The target is a bacterial sulfur carrier protein used to make the thiazole part of thiamine: MRQERDGMQVKLNGKLVKLDAVGTVAELLEQRNLRATLVAVEQNGTIVPRAEFDRRAIRDGDELEIVHFVGGG

The starting binder is a nanobody: QVQLQESGGGLVQAGGSLRLSCAASGRTSSIDVMGWFRQAPGKEREFVAAVILSKGRTYNADSVKGRFTISRDNAKNTVSLQMNSLKPEDTAVYYCAAYENPYIGDDIIAYWGQGTQVTVSS

Structure prediction before any mutation:
Amino acid sequence: MRQERDGMQVKLNGKLVKLDAVGTVAELLEQRNLRATLVAVEQNGTIVPRAEFDRRAIRDGDELEIVHFVGGG
Amino acid sequence: QVQLQESGGGLVQAGGSLRLSCAASGRTSSIDVMGWFRQAPGKEREFVAAVILSKGRTYNADSVKGRFTISRDNAKNTVSLQMNSLKPEDTAVYYCAAYENPYIGDDIIAYWGQGTQVTVSS
């Protein structure tokens, strides 16, 4: 069942972004090749614990802030 | 150009505490996030903690959650890391980091300090 994962729009770091084939925070990070240990995620003003990334659903209209802590130069 | 200077490292017994500080100077107006990484001998540099300067919101690595607290000082160009309940595995060189445009995407600019040694003896 994939109906809520197609064609959604979210505000990612203040910009409207269309997400395709993404249902969870973990799936978004994997699609972007980001390590979960190197990002911080807020969803609608609430911190998403890293342990919840794989089950935290992303919904149309969500506000996401994702900060990437780049290691090394 | 941004310069970062760490201080506060040293030798401490397990169970003890240390407070690290990092002062930023130069063109700091574009810095959005400051934080700490560490590197133990033979290991890759790992994330420890960060604070979003505009919001004061903080993030910690799971390995230090509940023991380390990052905060920013009165001058928003300075951050501190309070390290409590230290363990021998916390032994590492601790590096201050500062980021311009740290959001996922391209063109994140990172600045690094020289590092300060923390040694936790058993």

The site runs along a target strand, E65 to V67, into the tail from H68 to G73, and takes in nearby residues including N13, L34, L38 and E42. The binder's CDR3 pairs with that strand, its CDR2 faces the target's E42 and E65, and its framework lies against the tail. Each chain is numbered sequentially, without an antibody numbering scheme, and substitutions are always in the binder. All structures and outcomes here are computed predictions, with no affinity measurements behind them.

In CDR3, Y99 packs against the target's F69 and V70 and hydrogen-bonds to the V70 backbone. Is the Y99K variant better, worse or the same for binding, compared with the starting design?

Prediction: About the same, so the start remains the current lead. K99 still touches F69 and bonds to the target's H68 backbone instead. The binder's F47 moves from F69 to the target's T37 and L38, among other rearrangements. Gains and losses seem to balance.

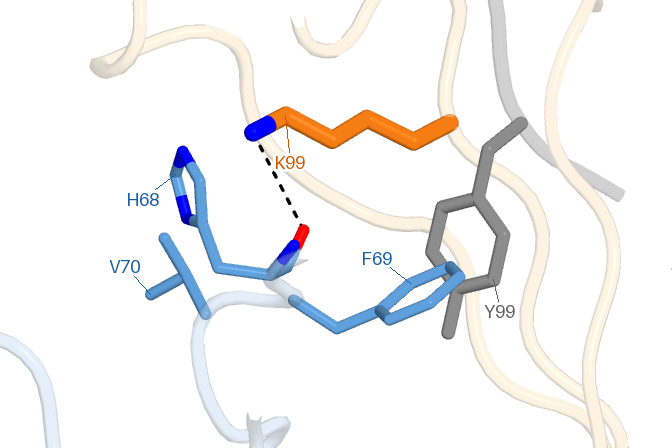
Y99K beside the target's H68, F69 and V70, with the old side chain gray, the new one orange and target residues blue. The close-ups each come from a single predicted structure, whose polar contacts are dashed; the text goes by what most predictions agree on, which may be fewer bonds.

In CDR2, R57 forms a salt bridge with the target's E42 and rests on I47. In CDR3, Y103 lies against the target's N13, E65 and V67. Is the R57P, Y103F variant worth synthesizing for tighter binding?

Prediction: No, it probably binds worse. No reliable complex emerges. Proline cannot keep the salt bridge and restricts the backbone, a plausible cause, though the loss of the tyrosine hydroxyl is not tested separately.

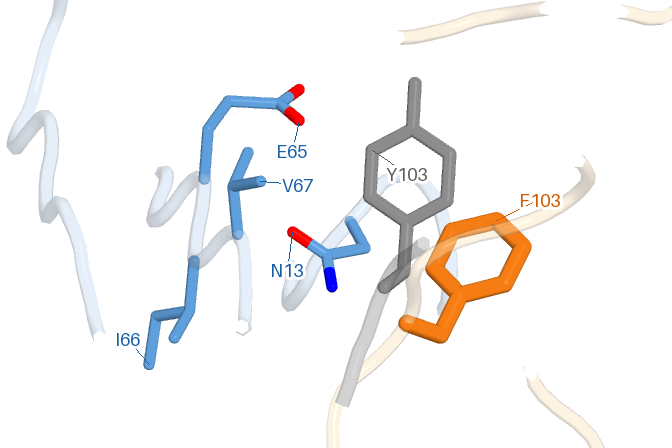
Y103F near the target's N13, E65, I66 and V67.

In CDR3, I104 nestles among the target's L12, L34 and I66, pairing backbones with I66, while I108 touches H68 and V70. Imagine a binder differing from the current lead only by I104V and I108T. How would its affinity compare?

Prediction: Higher, and this becomes the current lead. V104 loses L12 but keeps L34 and I66, adding a backbone hydrogen bond to the target's N13. T108 retains V70. The smaller side chains may let the loop settle more closely, but neither can be credited alone.

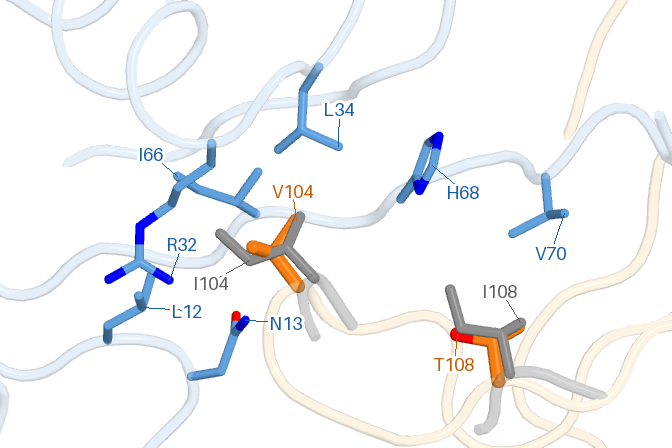
I104V and I108T with the target's L12, N13, L34, I66, H68 and V70.

I52 in CDR2 only grazes the target's V67, and I109 in CDR3 makes no lasting contact. Is the I52R, I109Q variant better, worse or the same for binding?

Prediction: Worse. The binder cannot be placed with confidence. Neither isoleucine was doing much at the interface, so the contacts do not explain the result.

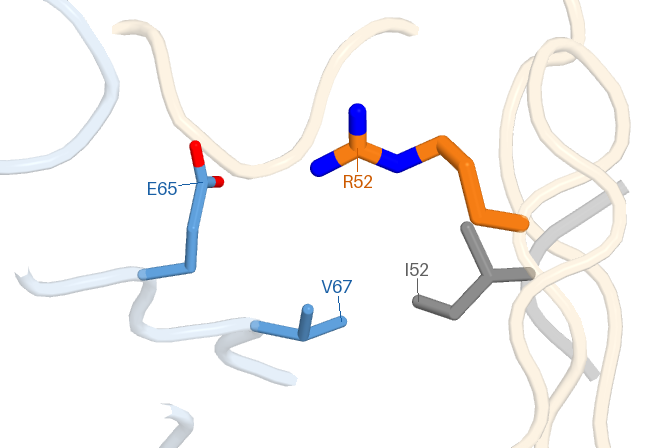
I52R near the target's E65 and V67.

V33 in CDR1 leans on the target's F69. P102 touches the target's V67 and pairs backbones with H68, while Y103 covers N13, E65 and V67. Is the V33I, P102L, Y103N variant worth making?

Prediction: No, it probably binds far worse. Its position on the target is uncertain. Losing proline may loosen CDR3, asparagine offers less packing surface, and isoleucine could crowd F69. Any of these might contribute.

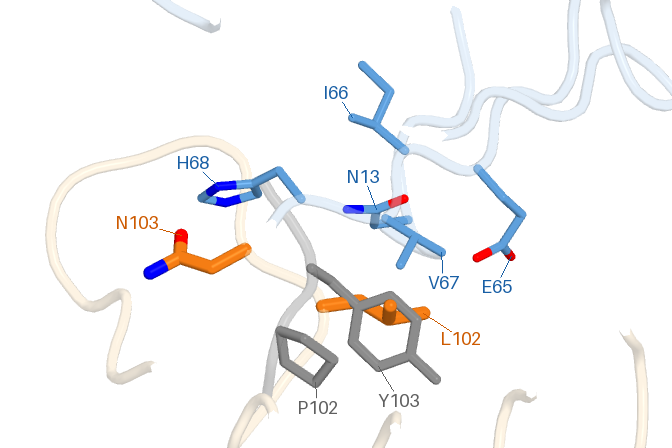
P102L and Y103N with the target's N13, E65, V67 and H68.

Y99 sits on the target's F69 and V70, Y103 on N13, E65 and V67, and D106 forms a salt bridge with the target's K15. How would affinity compare with Y99E, Y103M and D106Q?

Prediction: Lower than the current lead's. No dependable binding arrangement is found. Two aromatic rings and a charge pair go at once, so the cost cannot be assigned to one substitution.

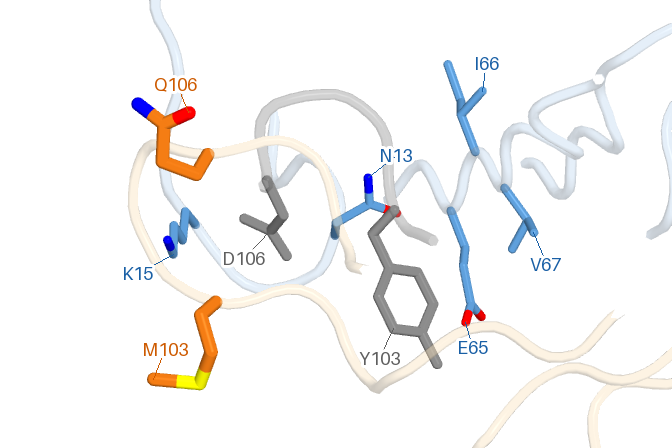
Y103M and D106Q, laid onto the current lead's pose, near the target's N13, K15, E65 and V67.

V33 and Y99 both contact the target's F69, with Y99 also reaching V70. V104 touches the target's L34 and I66 and makes backbone bonds to N13 and I66. Is the V33T, Y99K, V104I variant better, worse or the same?

Prediction: Better, and it becomes the current lead, keeping T108. The pose shifts. T33 stays on F69, K99 lies along the target's H68 and F69, and the restored I104 meets R32, L34 and I66. The binder's F47 leaves F69 for the target's L38 and A40 and pairs backbones with T37. This reseating may help, although Y99K alone moved F47 similarly with no predicted gain.

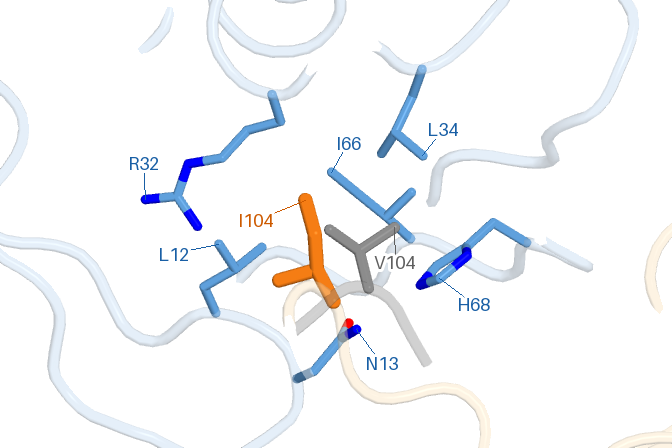
V104I among the target's L12, R32, L34, I66 and H68.

R57 still forms its salt bridge with the target's E42. Is the R57D variant worth synthesizing?

Prediction: No, it probably binds far worse. The modelled complex is no longer reliable. Aspartate puts a negative charge opposite a glutamate, likely replacing attraction with repulsion.

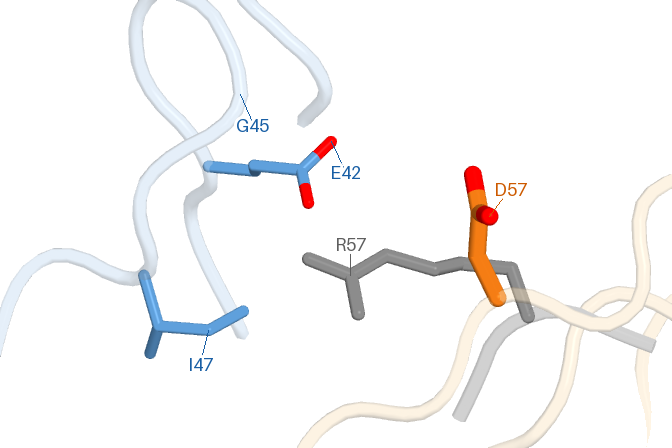
R57D facing the target's E42, G45 and I47.

Y103 now rests on the target's N13 and makes a backbone hydrogen bond to H68. Imagine changing only this residue, with Y103W. How would affinity compare?

Prediction: Roughly unchanged, and the current lead stays. W103 lies against the target's K15 and V17 instead. There appears to be room for a larger ring, with the new packing merely replacing the old.

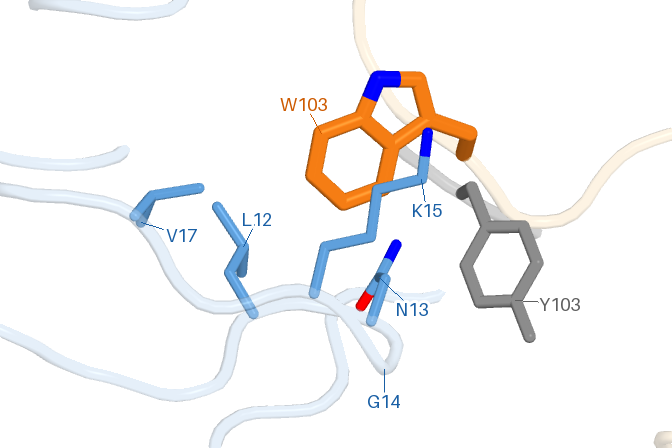
Y103W beside the target's N13, K15 and V17.

R57 and Y59 both engage the target's E42, through a salt bridge and a hydrogen bond respectively. Y59 also packs against the target's A40, I47 and V67. Is the R57Q, Y59F variant better, worse or the same?

Prediction: Far worse. No convincing pose is found. Glutamine lacks the charge and phenylalanine lacks the hydroxyl, so the pair probably leaves E42 poorly partnered.

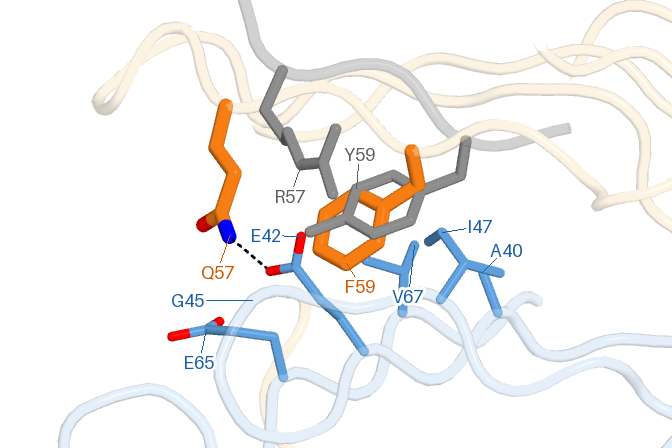
R57Q and Y59F around the target's A40, E42, I47 and V67.

The binder's G35, in CDR1, just brushes the target's F69. Is the G35E variant worth making for tighter binding?

Prediction: No, it probably binds far worse. The binder has no clear placement. Glycine may be leaving room for the F69 ring, where glutamate would add both bulk and a charge that is costly to bury.

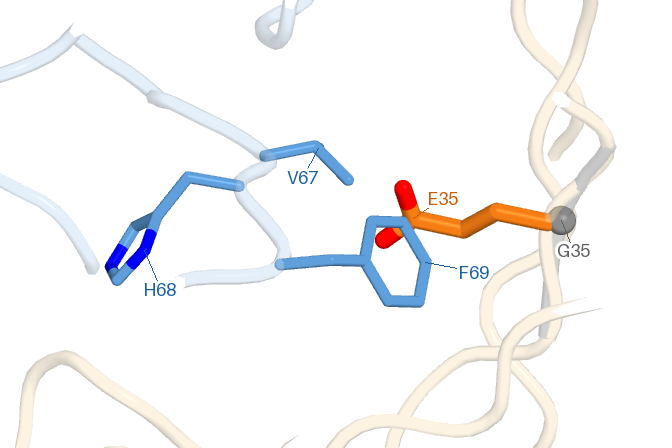
G35E, laid onto the current lead's pose, near the target's V67, H68 and F69.

Y59 packs around and hydrogen-bonds to the target's E42, while A110 in CDR3 touches the target's F69. How would affinity compare with Y59F and A110Y?

Prediction: Far lower. The complex cannot be modelled confidently. Both variants containing Y59F fare badly, suggesting that the hydroxyl matters, but neither isolates it. A tyrosine at 110 could also crowd F69.

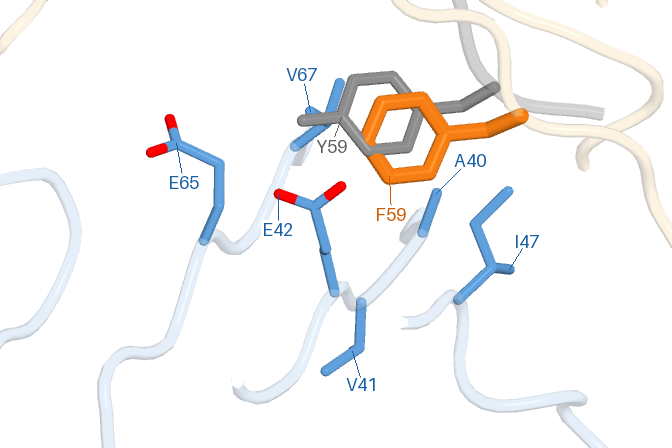
Y59F with the target's A40, E42, I47 and V67.

The binder's T33 and A50 press on the target's F69, and its G35 lightly touches the same residue. Is the T33K, G35V, A50T variant better, worse or the same?

Prediction: Far worse. No trustworthy pose results. Every substitution adds volume around one ring, so overfilling its pocket is a likely explanation, though the individual effects are unknown.

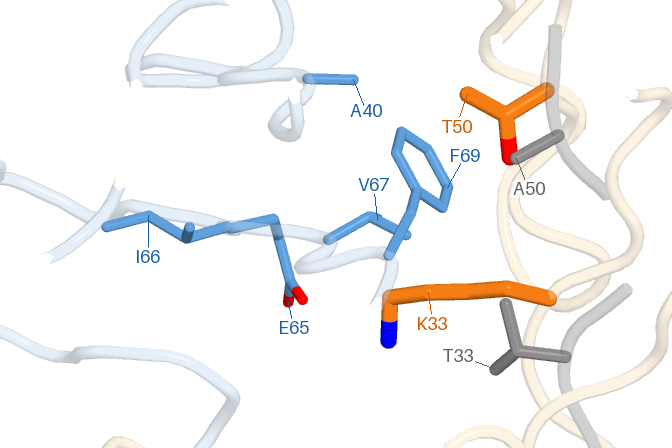
T33K and A50T near the target's A40, V67 and F69.

Return to R57 and its salt bridge with the target's E42. Is the R57H variant worth synthesizing?

Prediction: No, it probably binds far worse. The docking becomes uncertain. Histidine is shorter than arginine and mostly uncharged at neutral pH. Together with R57D, this suggests that the position needs reach and positive charge, and that simply avoiding an acid is not enough.

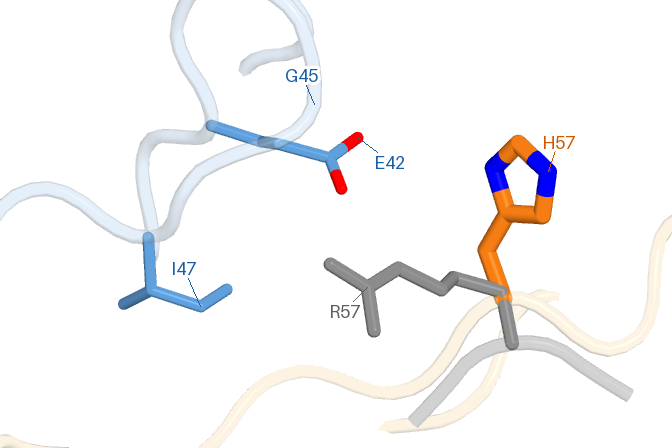
R57H opposite the target's E42, G45 and I47.

Y103 contacts the target's N13 and H68, and A110 sits against the target's F69. Imagine a binder with Y103T and A110I. How would its affinity compare?

Prediction: Lower. I110 reaches both F69 and V70, but T103 keeps only a faint contact with H68. Since tryptophan is tolerated at 103, losing the large ring may outweigh the added packing, though I110 could carry its own cost.

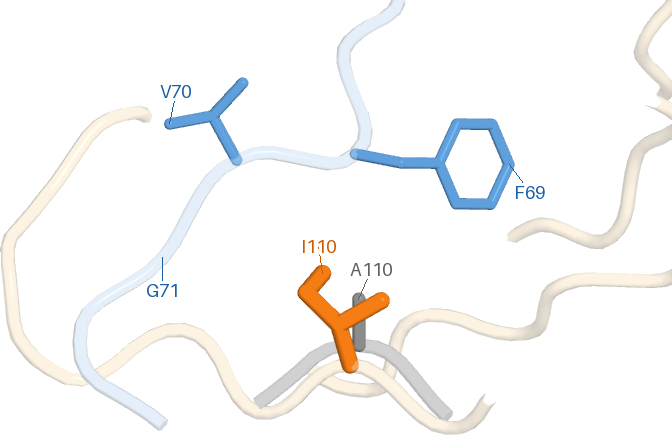
A110I beside the target's F69, V70 and G71.

The binder's A50, in CDR2, packs against the target's F69. Is the A50K variant better, worse or the same?

Prediction: Far worse. The binder finds no convincing seat on the target. A long, charged lysine probably cannot fit in this tight, nonpolar space.

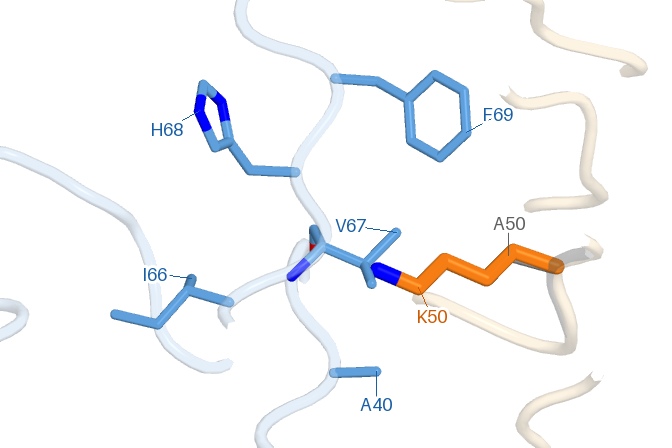
A50K, laid onto the current lead's pose, with the target's A40, V67 and F69.

I52 still makes only a glancing contact with the target's V67. Is the I52R variant worth making?

Prediction: Yes, likely worth it, and it becomes the current lead. R52 forms a salt bridge with the target's E65 and hydrogen-bonds to the I66 backbone. The binder's T108 and A110 also gain bonds to the backbone at the target's V70 and G72. Arginine seems to reach polar partners that isoleucine cannot use. Its earlier, poorer showing came alongside I109Q and before the pose shifted.

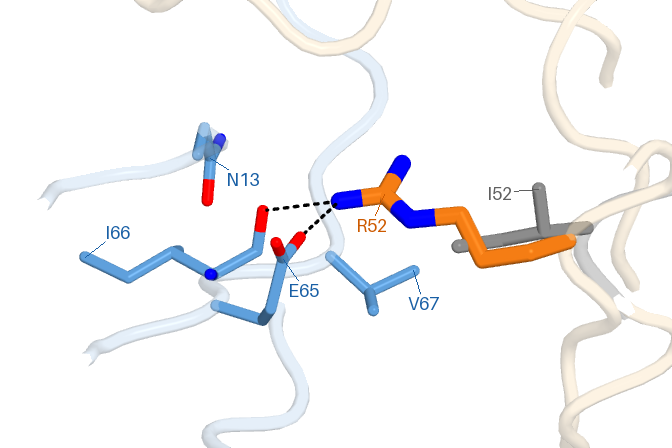
I52R with the target's N13, E65, I66 and V67.

The binder's A50 touches the target's F69, and I109 now skims the target's G72. How would affinity compare with A50G and I109Q?

Prediction: Far higher, and this becomes the current lead. G50 has no steady contact, and Q109 only brushes the target's G71. Elsewhere, the binder's F47 regains F69, R52 packs against V67 and K99 reaches V70, while the backbone bonds just gained by T108 and A110 are lost. Removing the alanine methyl may let F69 settle deeper, consistent with the poor results for larger residues at 50. Neither substitution is isolated, however, and the earlier decline with I52R and I109Q together remains unexplained.

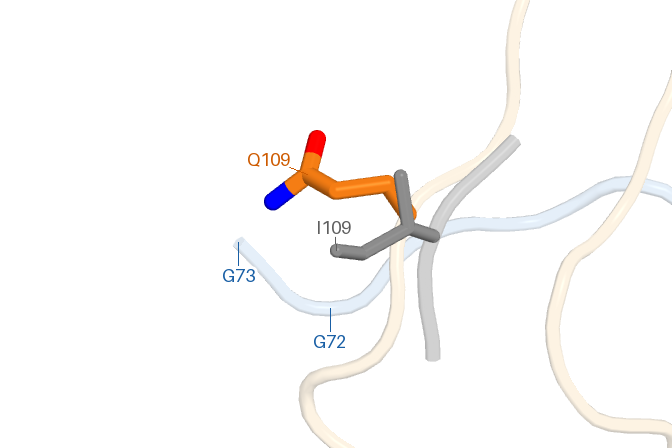
I109Q near the target's G72 and G73.

That variant is the best overall and is predicted to bind far better than the start, with a confidently modelled interface. It carries V33T, A50G, I52R, Y99K, I108T and I109Q.

Its sequence is: QVQLQESGGGLVQAGGSLRLSCAASGRTSSIDTMGWFRQAPGKEREFVAGVRLSKGRTYNADSVKGRFTISRDNAKNTVSLQMNSLKPEDTAVYYCAAKENPYIGDDTQAYWGQGTQVTVSS

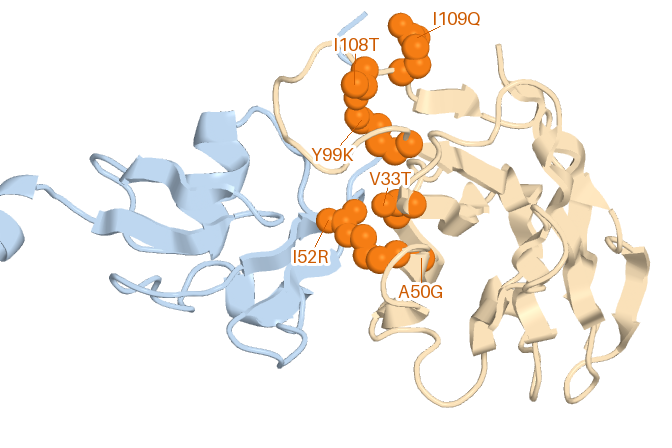
The final complex, with the target pale blue, the binder pale orange and side chains that differ from the start shown as orange spheres.

For this target, the predictions favor a roomy pocket for its F69, lined by the binder's T33, F37, F47, A97, K99 and A110. Binder positions 35 and 50 do best small, with glycine at both in the final design. Added bulk or charge there is the thing to avoid.

They also favor long, positive side chains facing the target's acids: R57 for E42 and R52 for E65. Avoid short or acidic replacements at 57. Keep Y59, whose ring packs while its hydroxyl bonds to E42, although its contribution is never tested alone.

In CDR3, the predictions support keeping P102 and its backbone bonding to the target's H68, a large aromatic residue at 103, and a branched hydrophobic residue at 104 against the target's L34 and I66. Evidence for the smaller or more polar residues at 33, 108 and 109 comes only from combinations, so they are best kept in the setting where they are predicted to help.